Point mutations in a minibinder against an Acinetobacter LprI domain protein

The target was the lysozyme inhibitor LprI N-terminal domain-containing protein from Acinetobacter.

Target sequence: MKRVILLCLVLLSSCYVSAESYIQSKKLVRNSLVTCLKDPENSKFSAAYNSCLLDASNDFLEKANIEFKQQYNNGNANTRDLLTKDRNIYTRAIKFCEIYQNLSYEGFTKEALCKLQIAKEYLSLLKNGNSALPNNWKIEDRVDKLFIGY

Starting binder sequence: DALEALNKAYNDLIKAVYDLNQAQVAELRESGASEEEIEALKKAYRKIFISIEKEKFKAMEELKAARQ

The predicted pose of the binder on its target:
Amino acid sequence: MKRVILLCLVLLSSCYVSAESYIQSKKLVRNSLVTCLKDPENSKFSAAYNSCLLDASNDFLEKANIEFKQQYNNGNANTRDLLTKDRNIYTRAIKFCEIYQNLSYEGFTKEALCKLQIAKEYLSLLKNGNSALPNNWKIEDRVDKLFIGY
Amino acid sequence: DALEALNKAYNDLIKAVYDLNQAQVAELRESGASEEEIEALKKAYRKIFISIEKEKFKAMEELKAARQ
Repeated sequence: MKRVILLCLVLLSSCYVSAESYIQSKKLVRNSLVTCLKDPENSKFSAAYNSCLLDASNDFLEKANIEFKQQYNNGNANTRDLLTKDRNIYTRAIKFCEIYQNLSYEGFTKEALCKLQIAKEYLSLLKNGNSALPNNWKIEDRVDKLFIGY
Repeated sequence: DALEALNKAYNDLIKAVYDLNQAQVAELRESGASEEEIEALKKAYRKIFISIEKEKFKAMEELKAARQ
């Protein structure tokens, strides 16, 4: 009796740990980002504004790292190869966002929005098996548009 | 010119400080730090970014005045 109850609790805990959905992840990151931007000093100063965006990007990447490790450790060789290929593609895409540093005074903000959007889509690929990266990529300039369809 | 060089120097500093911010957040996460500790670090860096930007604006205004 007690061993059966304990085993059920352990199994439920394991399922709960792996159960954060993509939609829940988006809500958590969105809520944290909105809180960051509500501070007028963060919205007034572009370096602080951009740090809020980059923090949200890294929040998505941390969630992606957790999901990657779980799938990698539980996958076969073919799954591991696909996971590594996708991570390399998205890492290079995020790095390529740095090209915006060369283009304008506001390039740092465009870089941050680029990284945030790509990090969000990478997590979608890992959790849902799909990504909505546009063929004709354009950086969204409004934070609320990045979270449409959660 | 001198105004462009000053602006670039401050923007390069801001980028370097943000890279440090992200490296330290990653180190805290790997060490098992709480979300409260990570948020406190992020808030501390936001104050640093604001301070740097205020200093940048002050330095640029002083340089403009000196050139007149």

All structures and all changes in binding were computational predictions, and none was confirmed by measurement.

The starting design served as the parent, and the binding outlook for its K54->A variant was strongly negative. In the parent, K54 on the binder's second helix lay against target F45, a loop residue. The variant could not be placed reliably on the target. Alanine lacks the long aliphatic stem of lysine, so it probably left the aromatic ring less well covered.

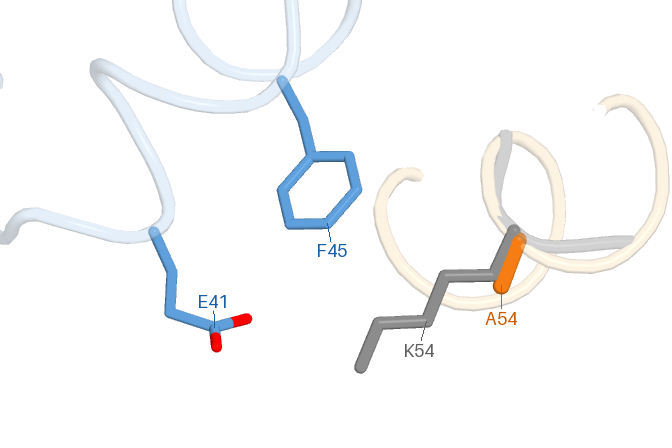
K54->A is overlaid on the parent's pose near target E41 and F45, with the old side chain gray, the new one orange and target residues blue. The close-ups each come from a single predicted structure, whose polar contacts are dashed; the text follows the consensus of the predictions, so the two can differ.

The mutation E53->R was predicted to make the binder's hold much looser. E53, also on the second helix, had touched target F45 and formed hydrogen bonds with S46 and with the backbone of S46 and A47. No dependable complex was obtained. A carboxylate accepts hydrogen bonds well, whereas the arginine side chain donates them and presumably could not take over this role.

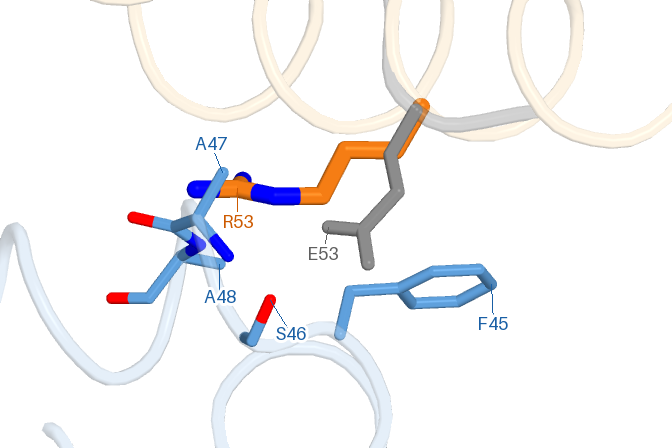
E53->R is overlaid on the parent's pose beside target F45, S46, A47 and A48.

Much weaker binding was computed for I50->L. Binder I50, on the second helix, had nestled against target E41, F45 and A48, and the variant's position on the target was uncertain. Leucine matches isoleucine in size and hydrophobicity but branches farther from the backbone, which suggested that shape mattered here.

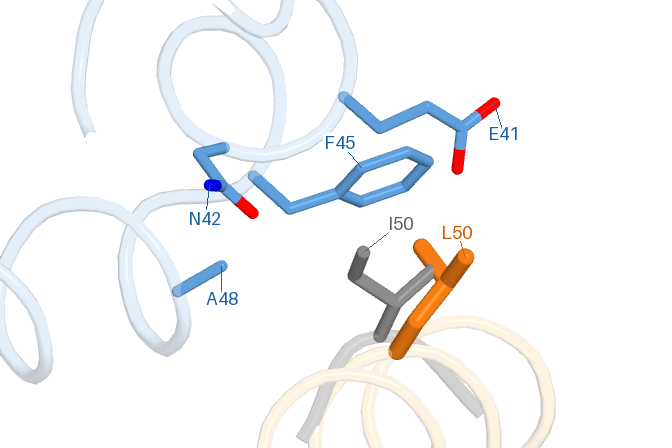
I50->L is superimposed on the parent's pose among target E41, N42, F45 and A48.

Predicted affinity for the F49->Q variant stayed about the same. F49, on the second helix, had rested on target A47 and S51, which glutamine only grazed. Elsewhere, binder N7 reached target Y105, Y18 gained a hydrogen bond to target D55, and R46 met target S51. Binder K15 lost target Q101, and R29 lost its contacts with target D59 and E62. These changes may have offset one another, and the aromatic ring appeared dispensable. The parent was retained.

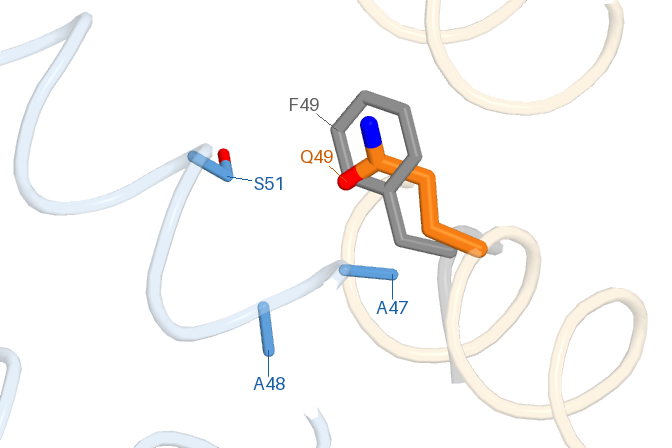
F49->Q is shown with target A47, A48 and S51.

With E53->K, modelled binding weakened sharply, and no reliable binding mode emerged. Like arginine, lysine reversed the charge and could not accept the hydrogen bonds that glutamate made around target S46 and A47. Together, these variants pointed to a need for an acceptor at binder position 53.

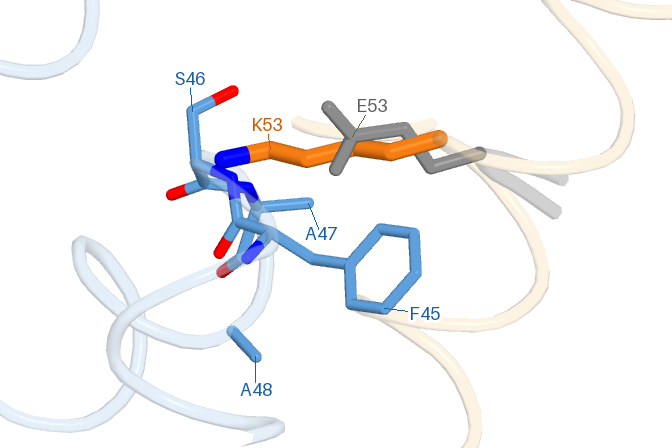
E53->K is overlaid on the parent's pose next to target F45, S46, A47 and A48.

Relative to the parent, K42->E seemed in the prediction to strongly disfavor complex formation. K42, on the binder's second helix, had lain against target D55 and formed a salt bridge with D59. The variant had no well-defined placement. Putting a carboxylate beside these aspartates likely replaced attraction with repulsion.

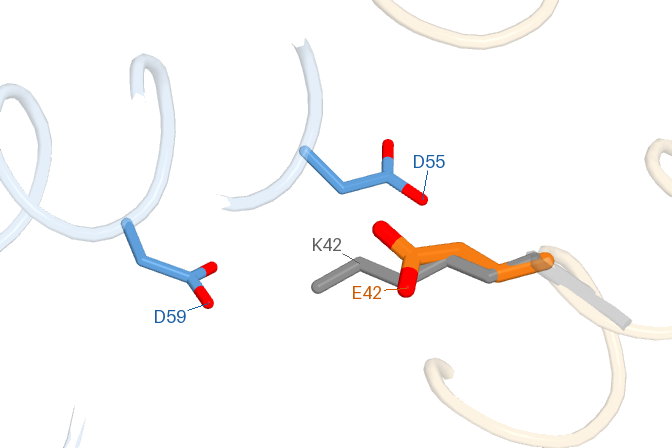
K42->E is superimposed on the parent's pose facing target D55 and D59.

For F57->V, the predicted binding outlook was negative. F57, farther along the binder's second helix, had made no persistent contact with the target, yet the variant could not be positioned with confidence. The contacts did not explain this result, although valine's low helix propensity may have contributed.

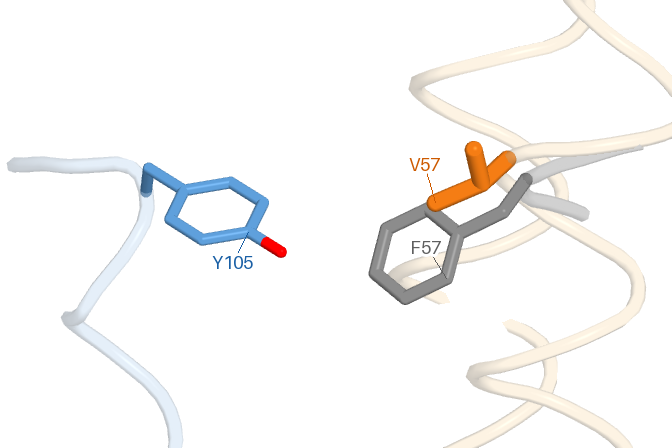
F57->V is overlaid on the parent's pose, with target Y105 drawn.

The change I50->M gave a much looser predicted hold on the target, and the arrangement of the complex was unresolved. Methionine is hydrophobic but unbranched and flexible. As with leucine, hydrophobicity alone apparently did not reproduce the fit of isoleucine against target E41, F45 and A48.

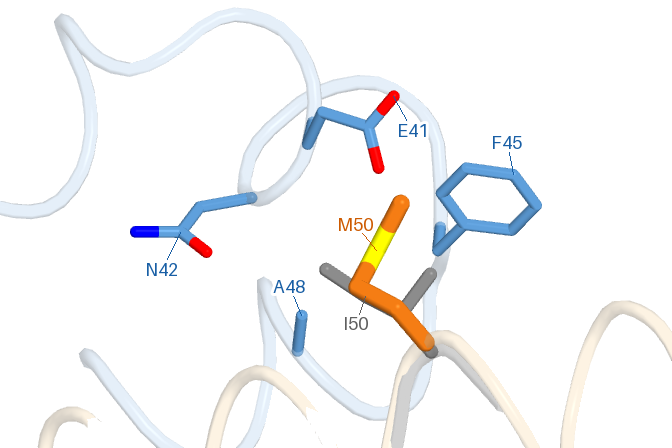
I50->M is superimposed on the parent's pose near target E41, N42, F45 and A48.

For R46->A, the computation gave far weaker binding. R46, on the binder's second helix, had packed against target C36 and C52 while forming a salt bridge with D55. No trustworthy complex was modelled. Alanine offers neither the reach nor the charge of arginine, and either loss could have been responsible.

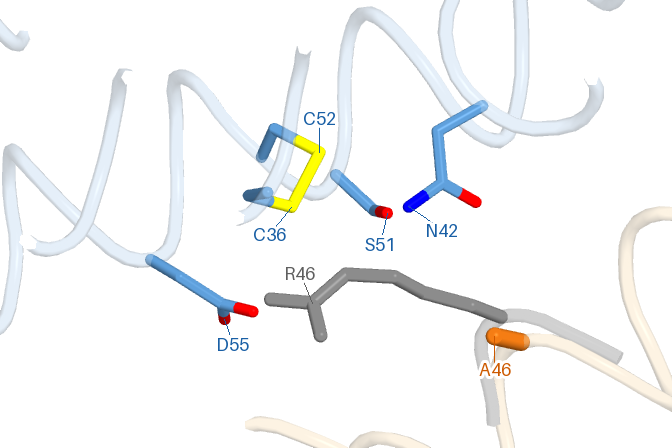
R46->A is overlaid on the parent's pose with target C36, N42, S51, C52 and D55.

Predicted affinity for the K42->H variant fell steeply, and its placement was unreliable. Histidine is shorter than lysine and mostly uncharged at neutral pH. It was therefore probably a poor substitute both for the contact with target D55 and for the salt bridge with D59.

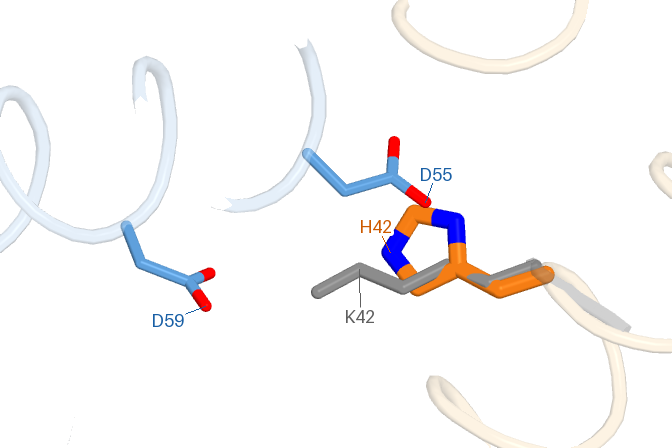
K42->H is shown beside target D55 and D59.

With Y18->M, binding was predicted to weaken. Y18, on the binder's first helix, had lain across target S51 and L54, and the variant gave no convincing bound structure. Methionine kept some nonpolar bulk but lacked the flat ring and hydroxyl group that may have suited this partly polar surface.

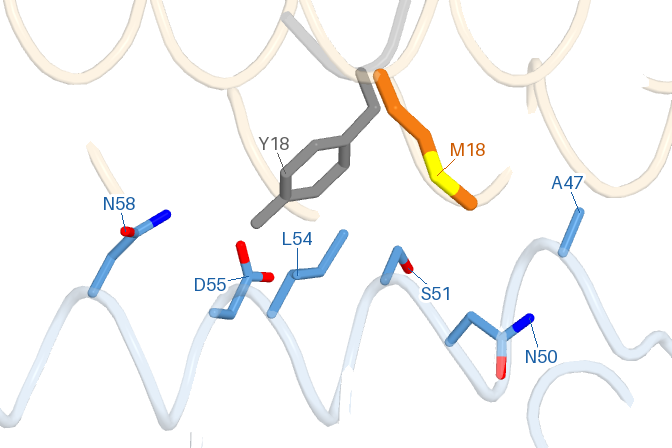
Y18->M is shown with target A47, N50, S51, L54, D55 and N58.

Compared with the parent, K42->G appeared to disfavor the modelled complex, and the binder's position was again uncertain. Glycine removed the side chain that had engaged target D55 and D59, and it also tends to destabilize helices. The penalty was smaller than for glutamate or histidine, possibly because glycine placed nothing ill-suited against the aspartates.

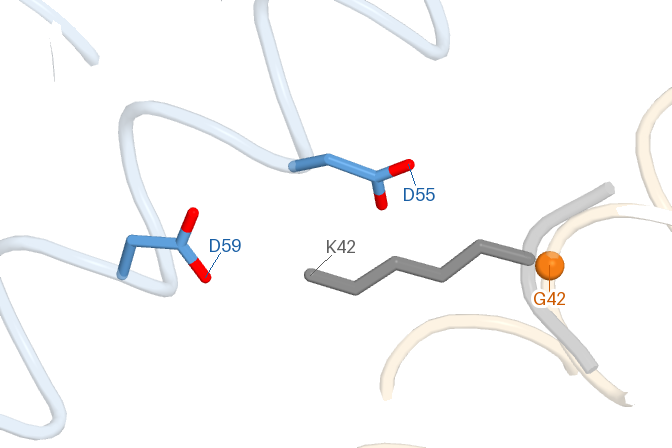
K42->G is overlaid on the parent's pose opposite target D55 and D59.

The computed outlook for Y18->N was strongly negative, with no dependable binding mode. Asparagine can form hydrogen bonds but is short and polar, so it likely could not cover target S51 and L54 as tyrosine had. The larger penalty than for methionine was consistent with a need for nonpolar surface here.

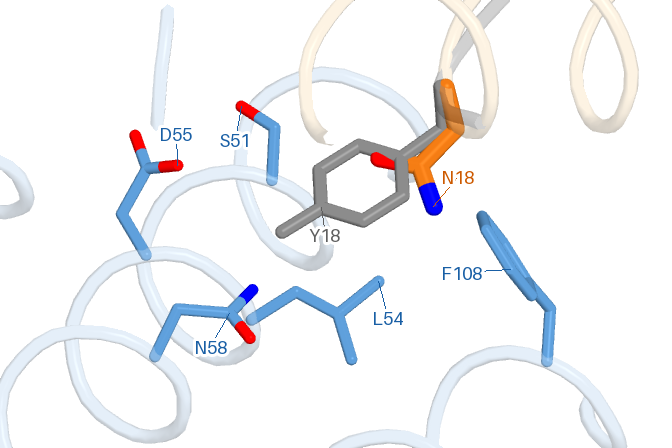
Y18->N is superimposed on the parent's pose near target S51, L54, D55, N58 and F108.

The mutation F49->M tightened the binder's predicted hold. Methionine kept the contact with target S51 but not that with A47. Binder N7 gained a contact with target Y105, Y18 gained a hydrogen bond to target D55, and R29 switched its salt bridge from target D59 to E62. The N7 and Y18 gains had also appeared with glutamine, so they were unlikely to be the whole explanation. A flexible nonpolar side chain may have let the helices settle while still packing against S51. This variant became the parent.

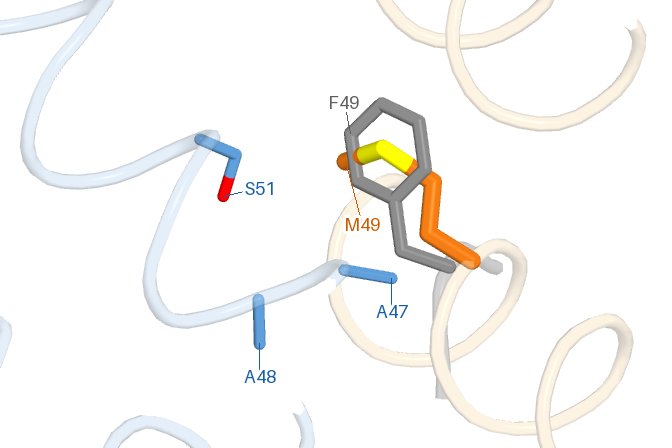
F49->M is shown next to target A47, A48 and S51.

Much weaker binding was computed for Y18->R in this new parent. Here Y18 had packed against target S51 and L54, with hydrogen bonds to D55, N58 and the backbone of L54 and D55. The variant could not be placed reliably. Although arginine might have paired with D55, it evidently did not replace the combination of ring packing and hydrogen bonding that tyrosine supplied.

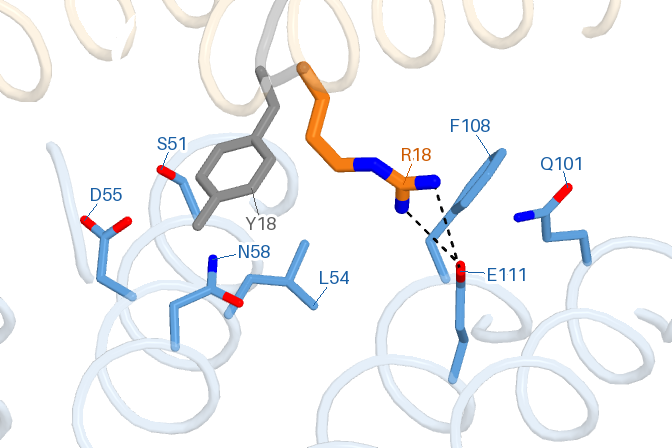
Y18->R is shown with target S51, L54, D55, N58, Q101, F108 and E111.

Predicted affinity for the N21->Q variant went up. N21, on the binder's first helix, had no lasting contact with the target, whereas the longer glutamine just reached target D55. So light a contact explained little, and glutamine's greater helix propensity may also have helped. The mutation was carried forward alongside F49->M.

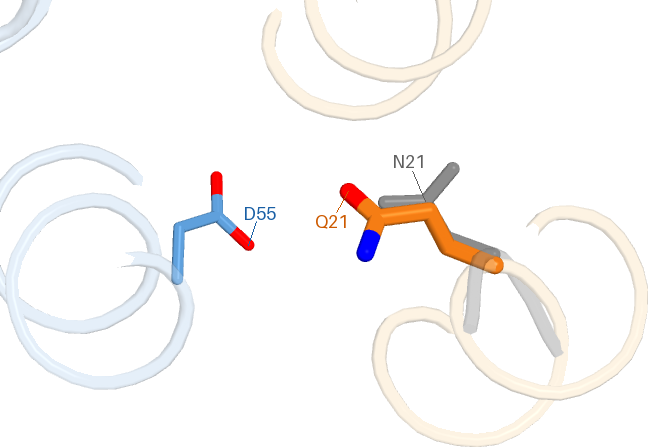
N21->Q is shown near target D55.

With K42->R, modelled binding improved greatly. In the current parent, K42 only packed against target D55, without the salt bridge seen at the start. Arginine kept that packing and formed salt bridges with both D55 and D59. Binder Q21 also gained a hydrogen bond to target D55, while R29 regained its salt bridge with target D59 and packed against E62. The long side chain and broad, positively charged guanidinium group probably spanned the aspartates as none of the other residues tried here could. This mutation was kept.

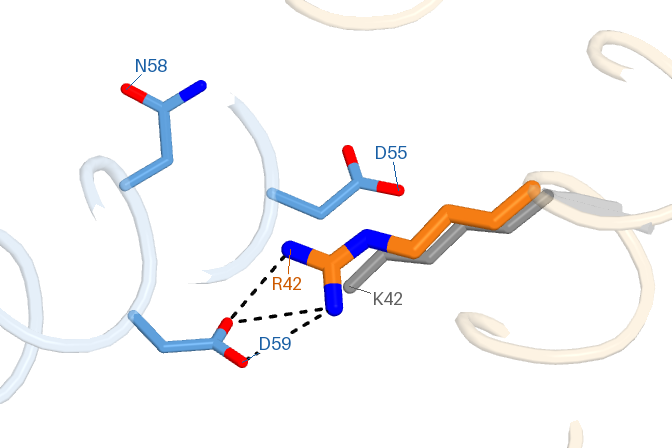
K42->R is shown with target D55, N58 and D59.

The best design overall carried N21->Q + K42->R + F49->M. It gave a confidently modelled interface and was predicted to bind far better than the starting design.

Final binder sequence: DALEALNKAYNDLIKAVYDLQQAQVAELRESGASEEEIEALRKAYRKIMISIEKEKFKAMEELKAARQ

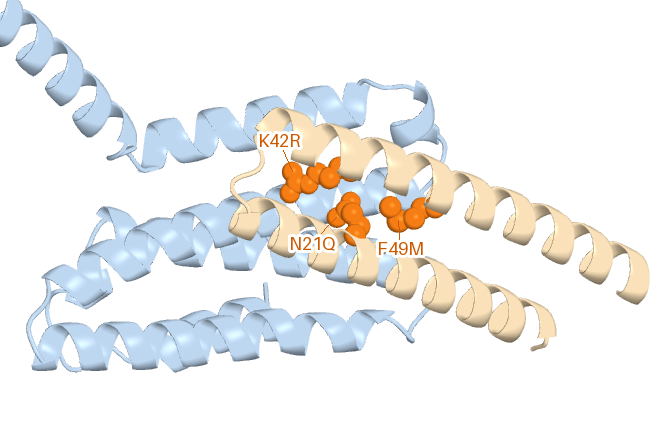
The whole final complex is shown with the target pale blue, the binder pale orange and the side chains that differ from the start as orange spheres.

Overall, the predictions favored long, positively charged side chains facing target D55 and D59, with arginine at binder positions 42 and 46. Binder R29 added a salt bridge to D59, and Q22 a hydrogen bond to target N58, although neither was varied. On the first helix, the predictions favored tyrosine at 18 for packing and hydrogen bonding along target S51 to N58, and glutamine at 21 within reach of D55.

Around target F45 to A48, the predictions favored isoleucine at binder position 50, a glutamate acceptor at 53, and the long stem of lysine at 54. They also favored keeping binder F57, which touched target F45 in the final model. At 49, over target S51, methionine was preferred to phenylalanine or glutamine. The changes to avoid, on these predictions, were an acidic or short residue at 42, a positive charge at 53, truncation at 46, 54 or 57, loss of the tyrosine at 18, and even conservative hydrophobic swaps at 50.